Biochemist: The target is an ArsR-family DNA-binding transcriptional regulator from Clostridiales Family XVII: MAEKTTETYALWADFWQALSHPIRLRVLETLRQHGELNVGQLVDRVGIGQGHLSNHLACLKNCGLVTTEAQGRYVYYRMADDRVPALLDLGEAIFSDHWAGVATCAVVSRPAVPNRE

The starting design is a 93-residue minibinder: SKDKKKRLEKLEKKFEKLYDKYAEKLEDDEEAFQYFETRVFTDLEQIEYNLENVDEIDEEDLEEWIEDIEENLEDIEEFAEEQLKKIKRKKLQ

Modelled complex:
């Protein structure tokens, strides 16, 4: 196994950043529960008027967390990899054990404009 | 509501024009075409959903959403142009 470069670590961090938004986590949870959904079904379950939903979907797709299938004019989204549910379970388990520390972490919980971009 | 509806219909037309402009040019590059088509249709579906529910969308949220969708339009076009440049460079080599 080759050692990782600085650039590789930056891209790996960008991958983890794909998971670091409440809307993207909600999308993944919704897909885990329902399997495959088109965009209208996702908007309905995640929230009407969320202008960033299609951007969140593109982000999740580019990072390998969801995949798509076009059927006519509908685009259906599903989890891209059988390992994603397990990743979410492990992350949630760690988070549940340490949520108070996360809530008070100066680097993570600093008062800033919500991450919408 | 009537003004909101017209704005969404204008966005819908812009995405349709974007698709018409680039789809045929990209279709022989399967990966580029699939990415392009997915991005265009995903946004079109959200526009159509919001058109059907326009009276339920807060005006401030709609303004933010329109800005994001206009940015998406620009990003998709930039992607399409970049892919066409790659095709041209390959032909010159």
């Amino acid at each position: 196994m080759a050692e990782k470069t600085t650039e590789t670590y930056a891209l790996w961090a960008d991958f983890w950043q794909a998971l670091s938004h409440p809307i993207r986590l909600r999308v993944l949870e919704t897909l885990r529960q329902h399997g495959e959904l088109n965009v209208g079904q996702l908007v309905d379950r995640v929230g009407i008027g969320q202008g960033h939903l299609s951007n969140h979907l593109a982000c999740l797709k580019n990072c390998g967390l969801v995949t798509t299938e076009a059927q006519g004019r509908y685009v259906y989204y599903r989890m891209a990899d059988d390992r994603v549910p397990a990743l979410l379970d492990l992350g949630e388990a760690i988070f549940s054990d340490h949520w108070a520390g996360v809530a008070t972490c100066a680097v993570v919980s600093r008062p800033a404009v919500p991450n919408r971009e | 509501s009537k003004d909101k509806k017209k704005r969404l219909e204008k966005l819908e037309k812009k995405f349709e024009k974007l698709y018409d402009k680039y789809a045929e040019k990209l279709e022989d590059d399967e990966e580029a075409f699939q990415y392009f088509e997915t991005r265009v249709f995903t946004d079109l579906e959200q526009i159509e959903y919001n058109l059907e529910n326009v009276d339920e969308i807060d005006e401030e949220d709609l303004e933010e959403w329109i800005e994001d969708i206009e940015e998406n339009l620009e990003d998709i076009e930039e992607f399409a142009e970049e892919q066409l440049k790659k095709i041209k460079r390959k032909k010159l080599q």

Where do they meet?

Structural biologist: The binder's second helix lies across the target's Val39, Val43 and Ser54 and reaches its strand residues Tyr74, Val75 and Tyr77. The third helix meets the target's Gly51–His52 loop. All structures and binding outcomes here are computer predictions, not measurements.

Biochemist: The start is our first template, the design to beat. What about asparagine in place of its Glu45 and glutamate in place of Tyr49?

Structural biologist: Both sit on helix 2. Glu45 touches target Val39 and Tyr74 and hydrogen-bonds to the Val75 backbone; Tyr49 covers target Gly40, Val43 and Ile48 and bonds to Asp44. Predicted binding is sharply reduced, with no reliable placement of the binder. Either loss could be responsible.

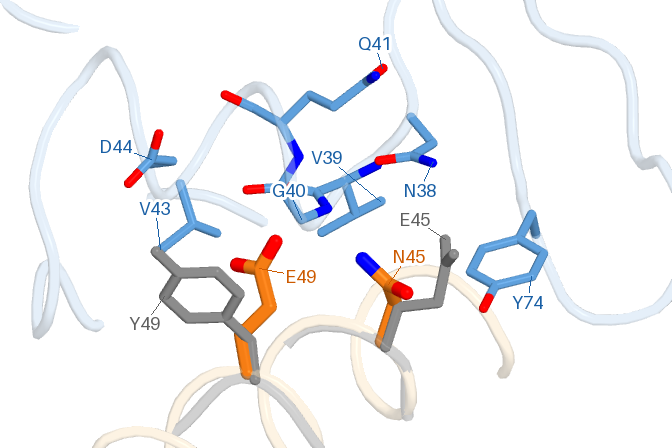
Asparagine in place of Glu45 and glutamate in place of Tyr49, overlaid on the template's pose, with old side chains gray, new ones orange and target residues, including Val39 and Asp44, blue. The close-ups each come from a single predicted structure, whose polar contacts are dashed; the text follows the consensus of the predictions, so the two can differ.

Biochemist: And aspartate in place of Gln34, with arginine in place of Asn53?

Structural biologist: On helix 2, Gln34 has no stable partner and Asn53 grazes target Ile48. Predicted binding improves, making this the template. Asp34 forms a salt bridge with target Lys61, while Arg53 holds nothing steadily. The bridge is the likelier cause, though the swaps aren't separated.

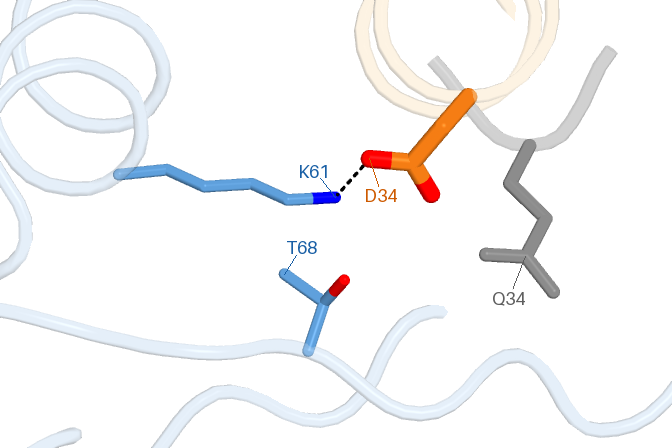
Aspartate in place of Gln34, near target Lys61 and Thr68.

Biochemist: What does leucine in place of Gln46 do?

Structural biologist: Gln46, on helix 2, touches target Val43 and bonds to the Gln50 backbone. The swap improves predicted binding and is kept. Leu46 rests against target Val39 and Ser54, and burying its nonpolar side chain probably outweighs the lost bond and some lost packing elsewhere.

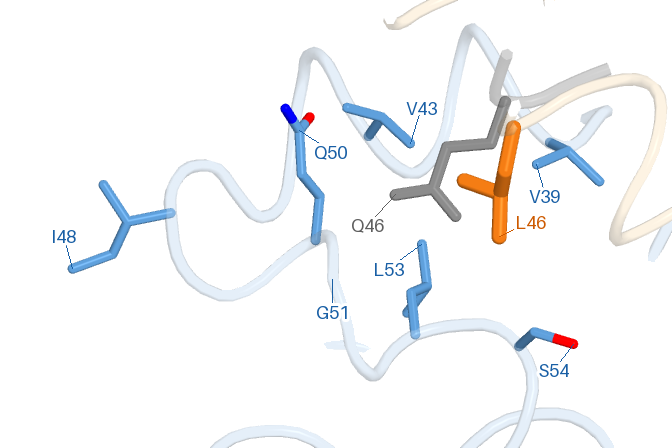
Leucine in place of Gln46, among target Val39, Val43, Gln50 and Ser54.

Biochemist: Glutamine in place of Glu16?

Structural biologist: Glu16 is on helix 1, without lasting target contact. Predicted binding is essentially unchanged, so the template stays. Glutamine finds no partner either, suggesting this charge matters little.

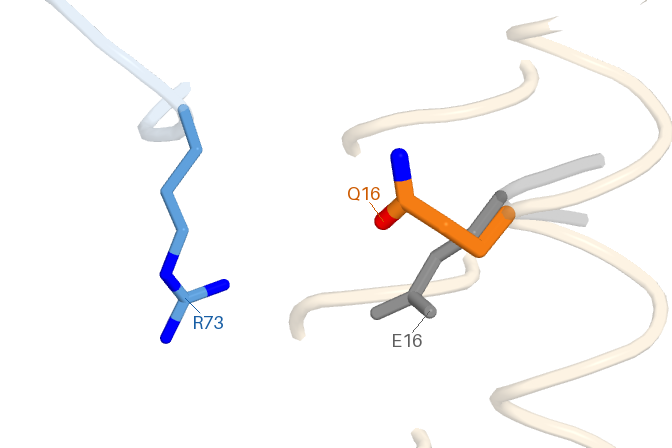
Glutamine in place of Glu16, with target Arg73.

Biochemist: How about histidine in place of Ile57?

Structural biologist: In the template, this loop residue has no steady hold on the target. Predicted binding stays about level, and the swap is dropped. Histidine only brushes target Gln50, probably too lightly to matter.

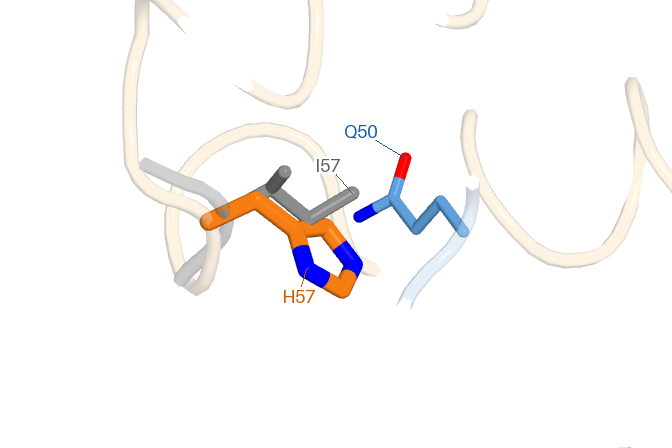
Histidine in place of Ile57, near target Gln50.

Biochemist: Proline in place of Leu46?

Structural biologist: That removes the leucine lying against target Val39 and Ser54. Predicted binding is greatly reduced, and no convincing complex emerges. Proline lacks the backbone hydrogen a helix needs, so it probably distorts helix 2.

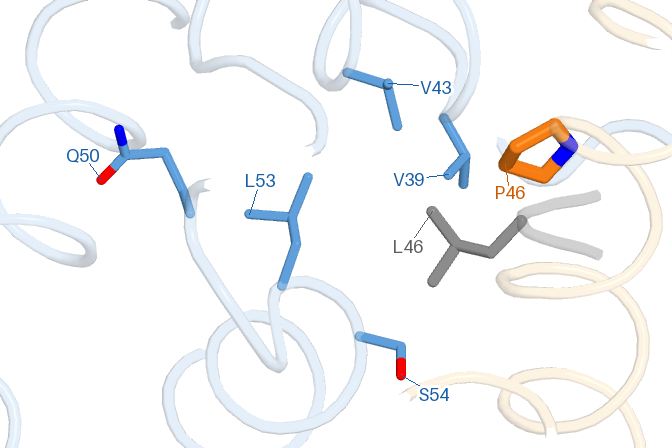
Proline in place of Leu46, near target Val39 and Ser54.

Biochemist: What happens with glutamate in place of Thr42?

Structural biologist: Thr42, on helix 2, nestles against target Val39 and Ser54 and hydrogen-bonds to Tyr77. This round brings a large reduction in predicted binding. The binder's position becomes uncertain; a long, charged side chain likely cannot fit threonine's snug site.

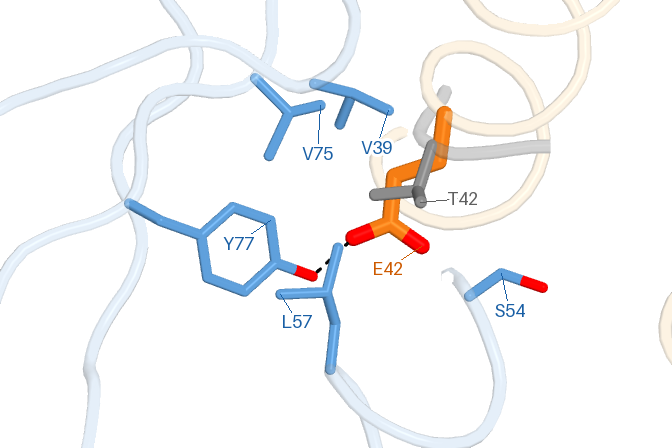
Glutamate in place of Thr42, among target Val39, Ser54 and Tyr77.

Biochemist: Leucine in place of Glu16, together with arginine in place of Glu45?

Structural biologist: Glu16 is free of the target, whereas Glu45 bonds to its Val75 backbone. Predicted binding falls steeply, leaving no trustworthy pose. I suspect the arginine, which cannot accept a hydrogen bond as glutamate does, but this round doesn't isolate it.

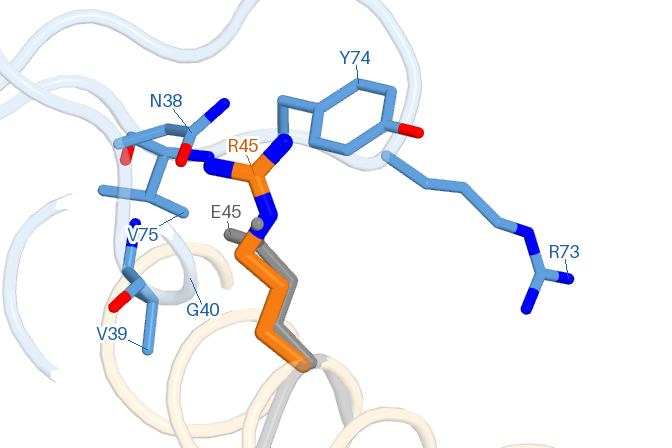
Arginine in place of Glu45, overlaid on the template's pose beside target Val39, Tyr74 and Val75.

Biochemist: Methionine in place of Glu16, and glutamate in place of Arg39?

Structural biologist: Unlike the unengaged Glu16, Arg39 on helix 2 bonds to target Asn55 and leans on Ala58. Predicted binding is reduced. Met16 stays unengaged, Glu39 merely skims target Ser54 and Ala58, and binder Asn72 also loses its bond to target Asn55. That points toward position 39.

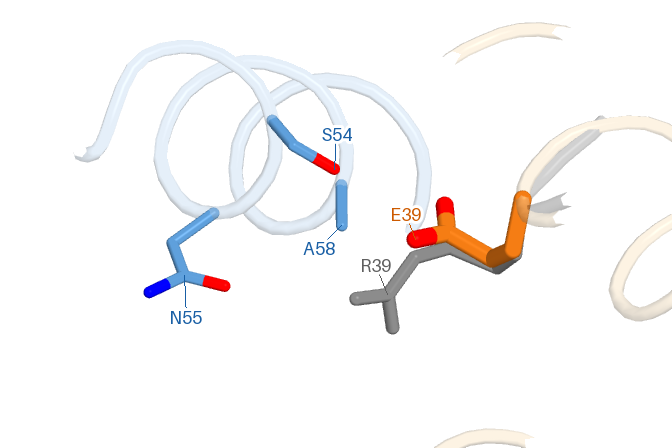
Glutamate in place of Arg39, near target Ser54, Asn55 and Ala58.

Biochemist: What about methionine in place of Glu45?

Structural biologist: Glutamate both packs against target Val39 and Tyr74 and bonds to the Val75 backbone. Methionine reduces predicted binding. It touches all three, plus target Asn38, but the bond is gone, along with two elsewhere. Packing alone apparently cannot replace the carboxylate.

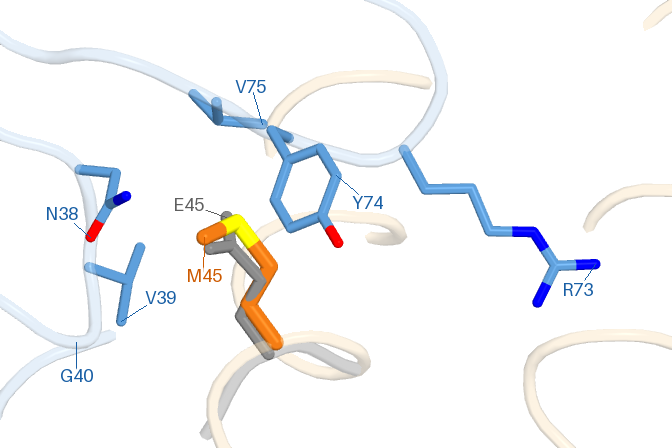
Methionine in place of Glu45, beside target Asn38, Val39, Tyr74 and Val75.

Biochemist: Threonine in place of Asn50?

Structural biologist: Asn50, on helix 2, hydrogen-bonds to target Gln50. Predicted binding is about the same, and the template stands. Threonine makes no lasting contact, so that bond seems dispensable.

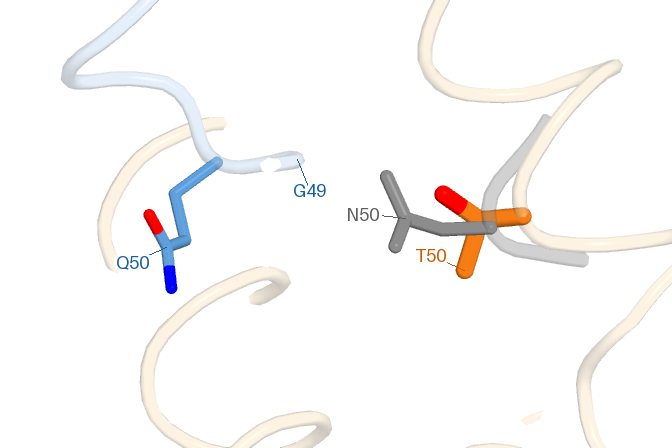
Threonine in place of Asn50, near target Gly49 and Gln50.

Biochemist: And asparagine in place of Asp68?

Structural biologist: Asp68, on helix 3, bonds to target His52. Predicted binding is improved, and the swap joins the template. Asn68 keeps the bond and also packs against the histidine; perhaps a neutral amide settles against this loop more easily than a charge.

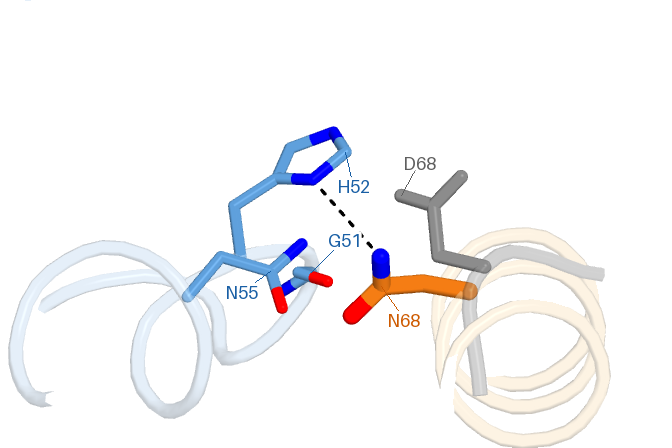
Asparagine in place of Asp68, beside target Gly51, His52 and Asn55.

Biochemist: Leucine in place of Glu45?

Structural biologist: The template's glutamate still holds the target's Val75 backbone. Here predicted binding is heavily reduced, with no dependable pose. Leucine cannot make that bond, and its branched shape may fit less well than flexible methionine.

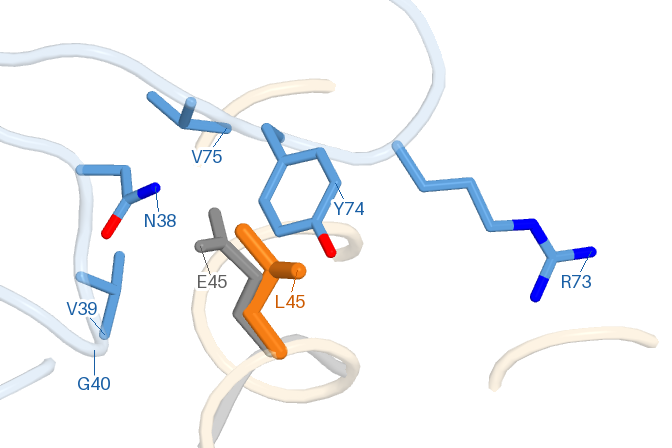
Leucine in place of Glu45, overlaid on the template's pose near target Val39, Tyr74 and Val75.

Biochemist: Leucine in place of Phe41, plus isoleucine in place of Trp65?

Structural biologist: Phe41, on helix 2, touches target Arg73 and Val75; Trp65, on helix 3, covers target Gln50 and Gly51. The pair improves predicted binding, and both carry forward. Leu41 retains only the Val75 contact, Ile65 keeps both partners, and binder Glu64 now reaches target Gly51. Smaller side chains may let the helices seat better, though neither swap earns separate credit.

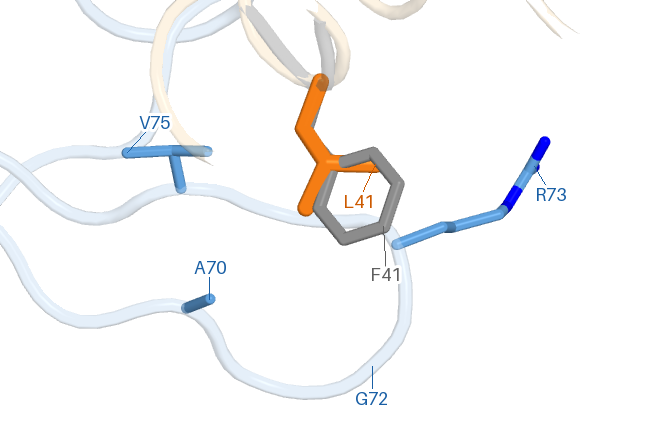
Leucine in place of Phe41, near target Arg73 and Val75.

Biochemist: What about phenylalanine back in place of Leu41, with arginine in place of Glu64?

Structural biologist: Leu41 touches target Val75, and Glu64, on helix 3, touches target Gly51. Together the swaps reduce predicted binding. Phe41 regains target Arg73, but Arg64 has no stable partner, and binder Arg39 loses its bond to target Asn55. Either swap could account for the decline.

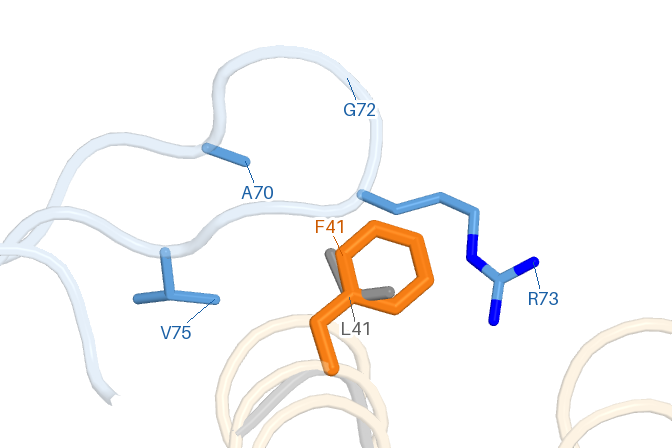
Phenylalanine in place of Leu41, near target Arg73 and Val75.

Biochemist: Asparagine in place of Glu48, and tyrosine in place of Asn68?

Structural biologist: Glu48, on helix 2, forms a salt bridge with target Arg73; Asn68 now rests on target Gly51 and His52. The result is reduced predicted binding. Tyr68 keeps those contacts and bonds to His52, while Asn48 loses the bridge. That loss is a plausible cause, though tyrosine's bulk could contribute.

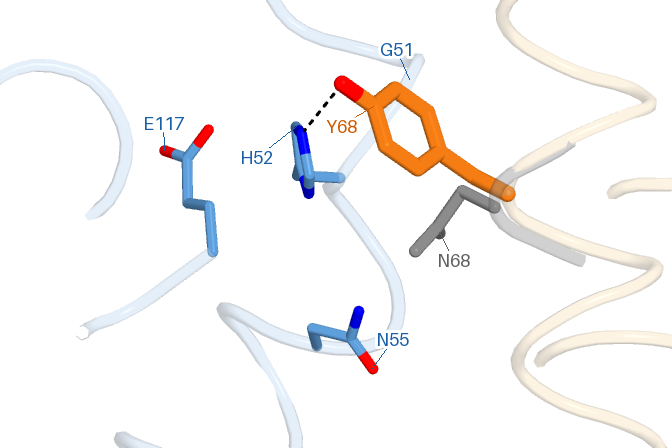
Tyrosine in place of Asn68, beside target Gly51, His52 and Asn55.

Biochemist: Which design comes out best?

Structural biologist: The template carrying Asp34, Leu41, Leu46, Arg53, Ile65 and Asn68, whose predicted binding is greatly improved over the start: SKDKKKRLEKLEKKFEKLYDKYAEKLEDDEEAFDYFETRVLTDLELIEYNLERVDEIDEEDLEEIIENIEENLEDIEEFAEEQLKKIKRKKLQ

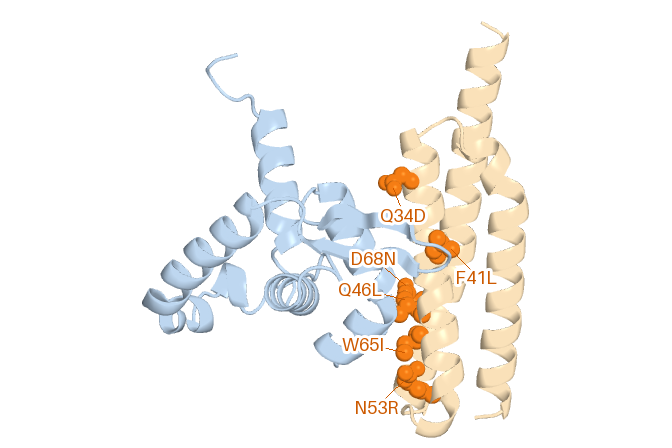
The final complex, with the target pale blue, the binder pale orange and side chains that differ from the start as orange spheres.

Biochemist: So what does this target want from a binder?

Structural biologist: The predictions favor an interface carried by helix 2: small, hydroxyl-bearing Thr42 bonding to target Tyr77, a carboxylate at 45 for the target's Val75 backbone, nonpolar Leu46 against target Val39, and probably aromatic Tyr49 over target Gly40 and Val43. Around that core, they appear to favor acids at 34 and 48 facing target Lys61 and Arg73, and arginine at 39 for target Asn55. Neutral asparagine suits position 68, and aliphatic residues at 41 and 65 jointly fare better than aromatics. They disfavor proline at 46, glutamate at 42, and giving up the glutamate at 45, even for broader hydrophobic contact.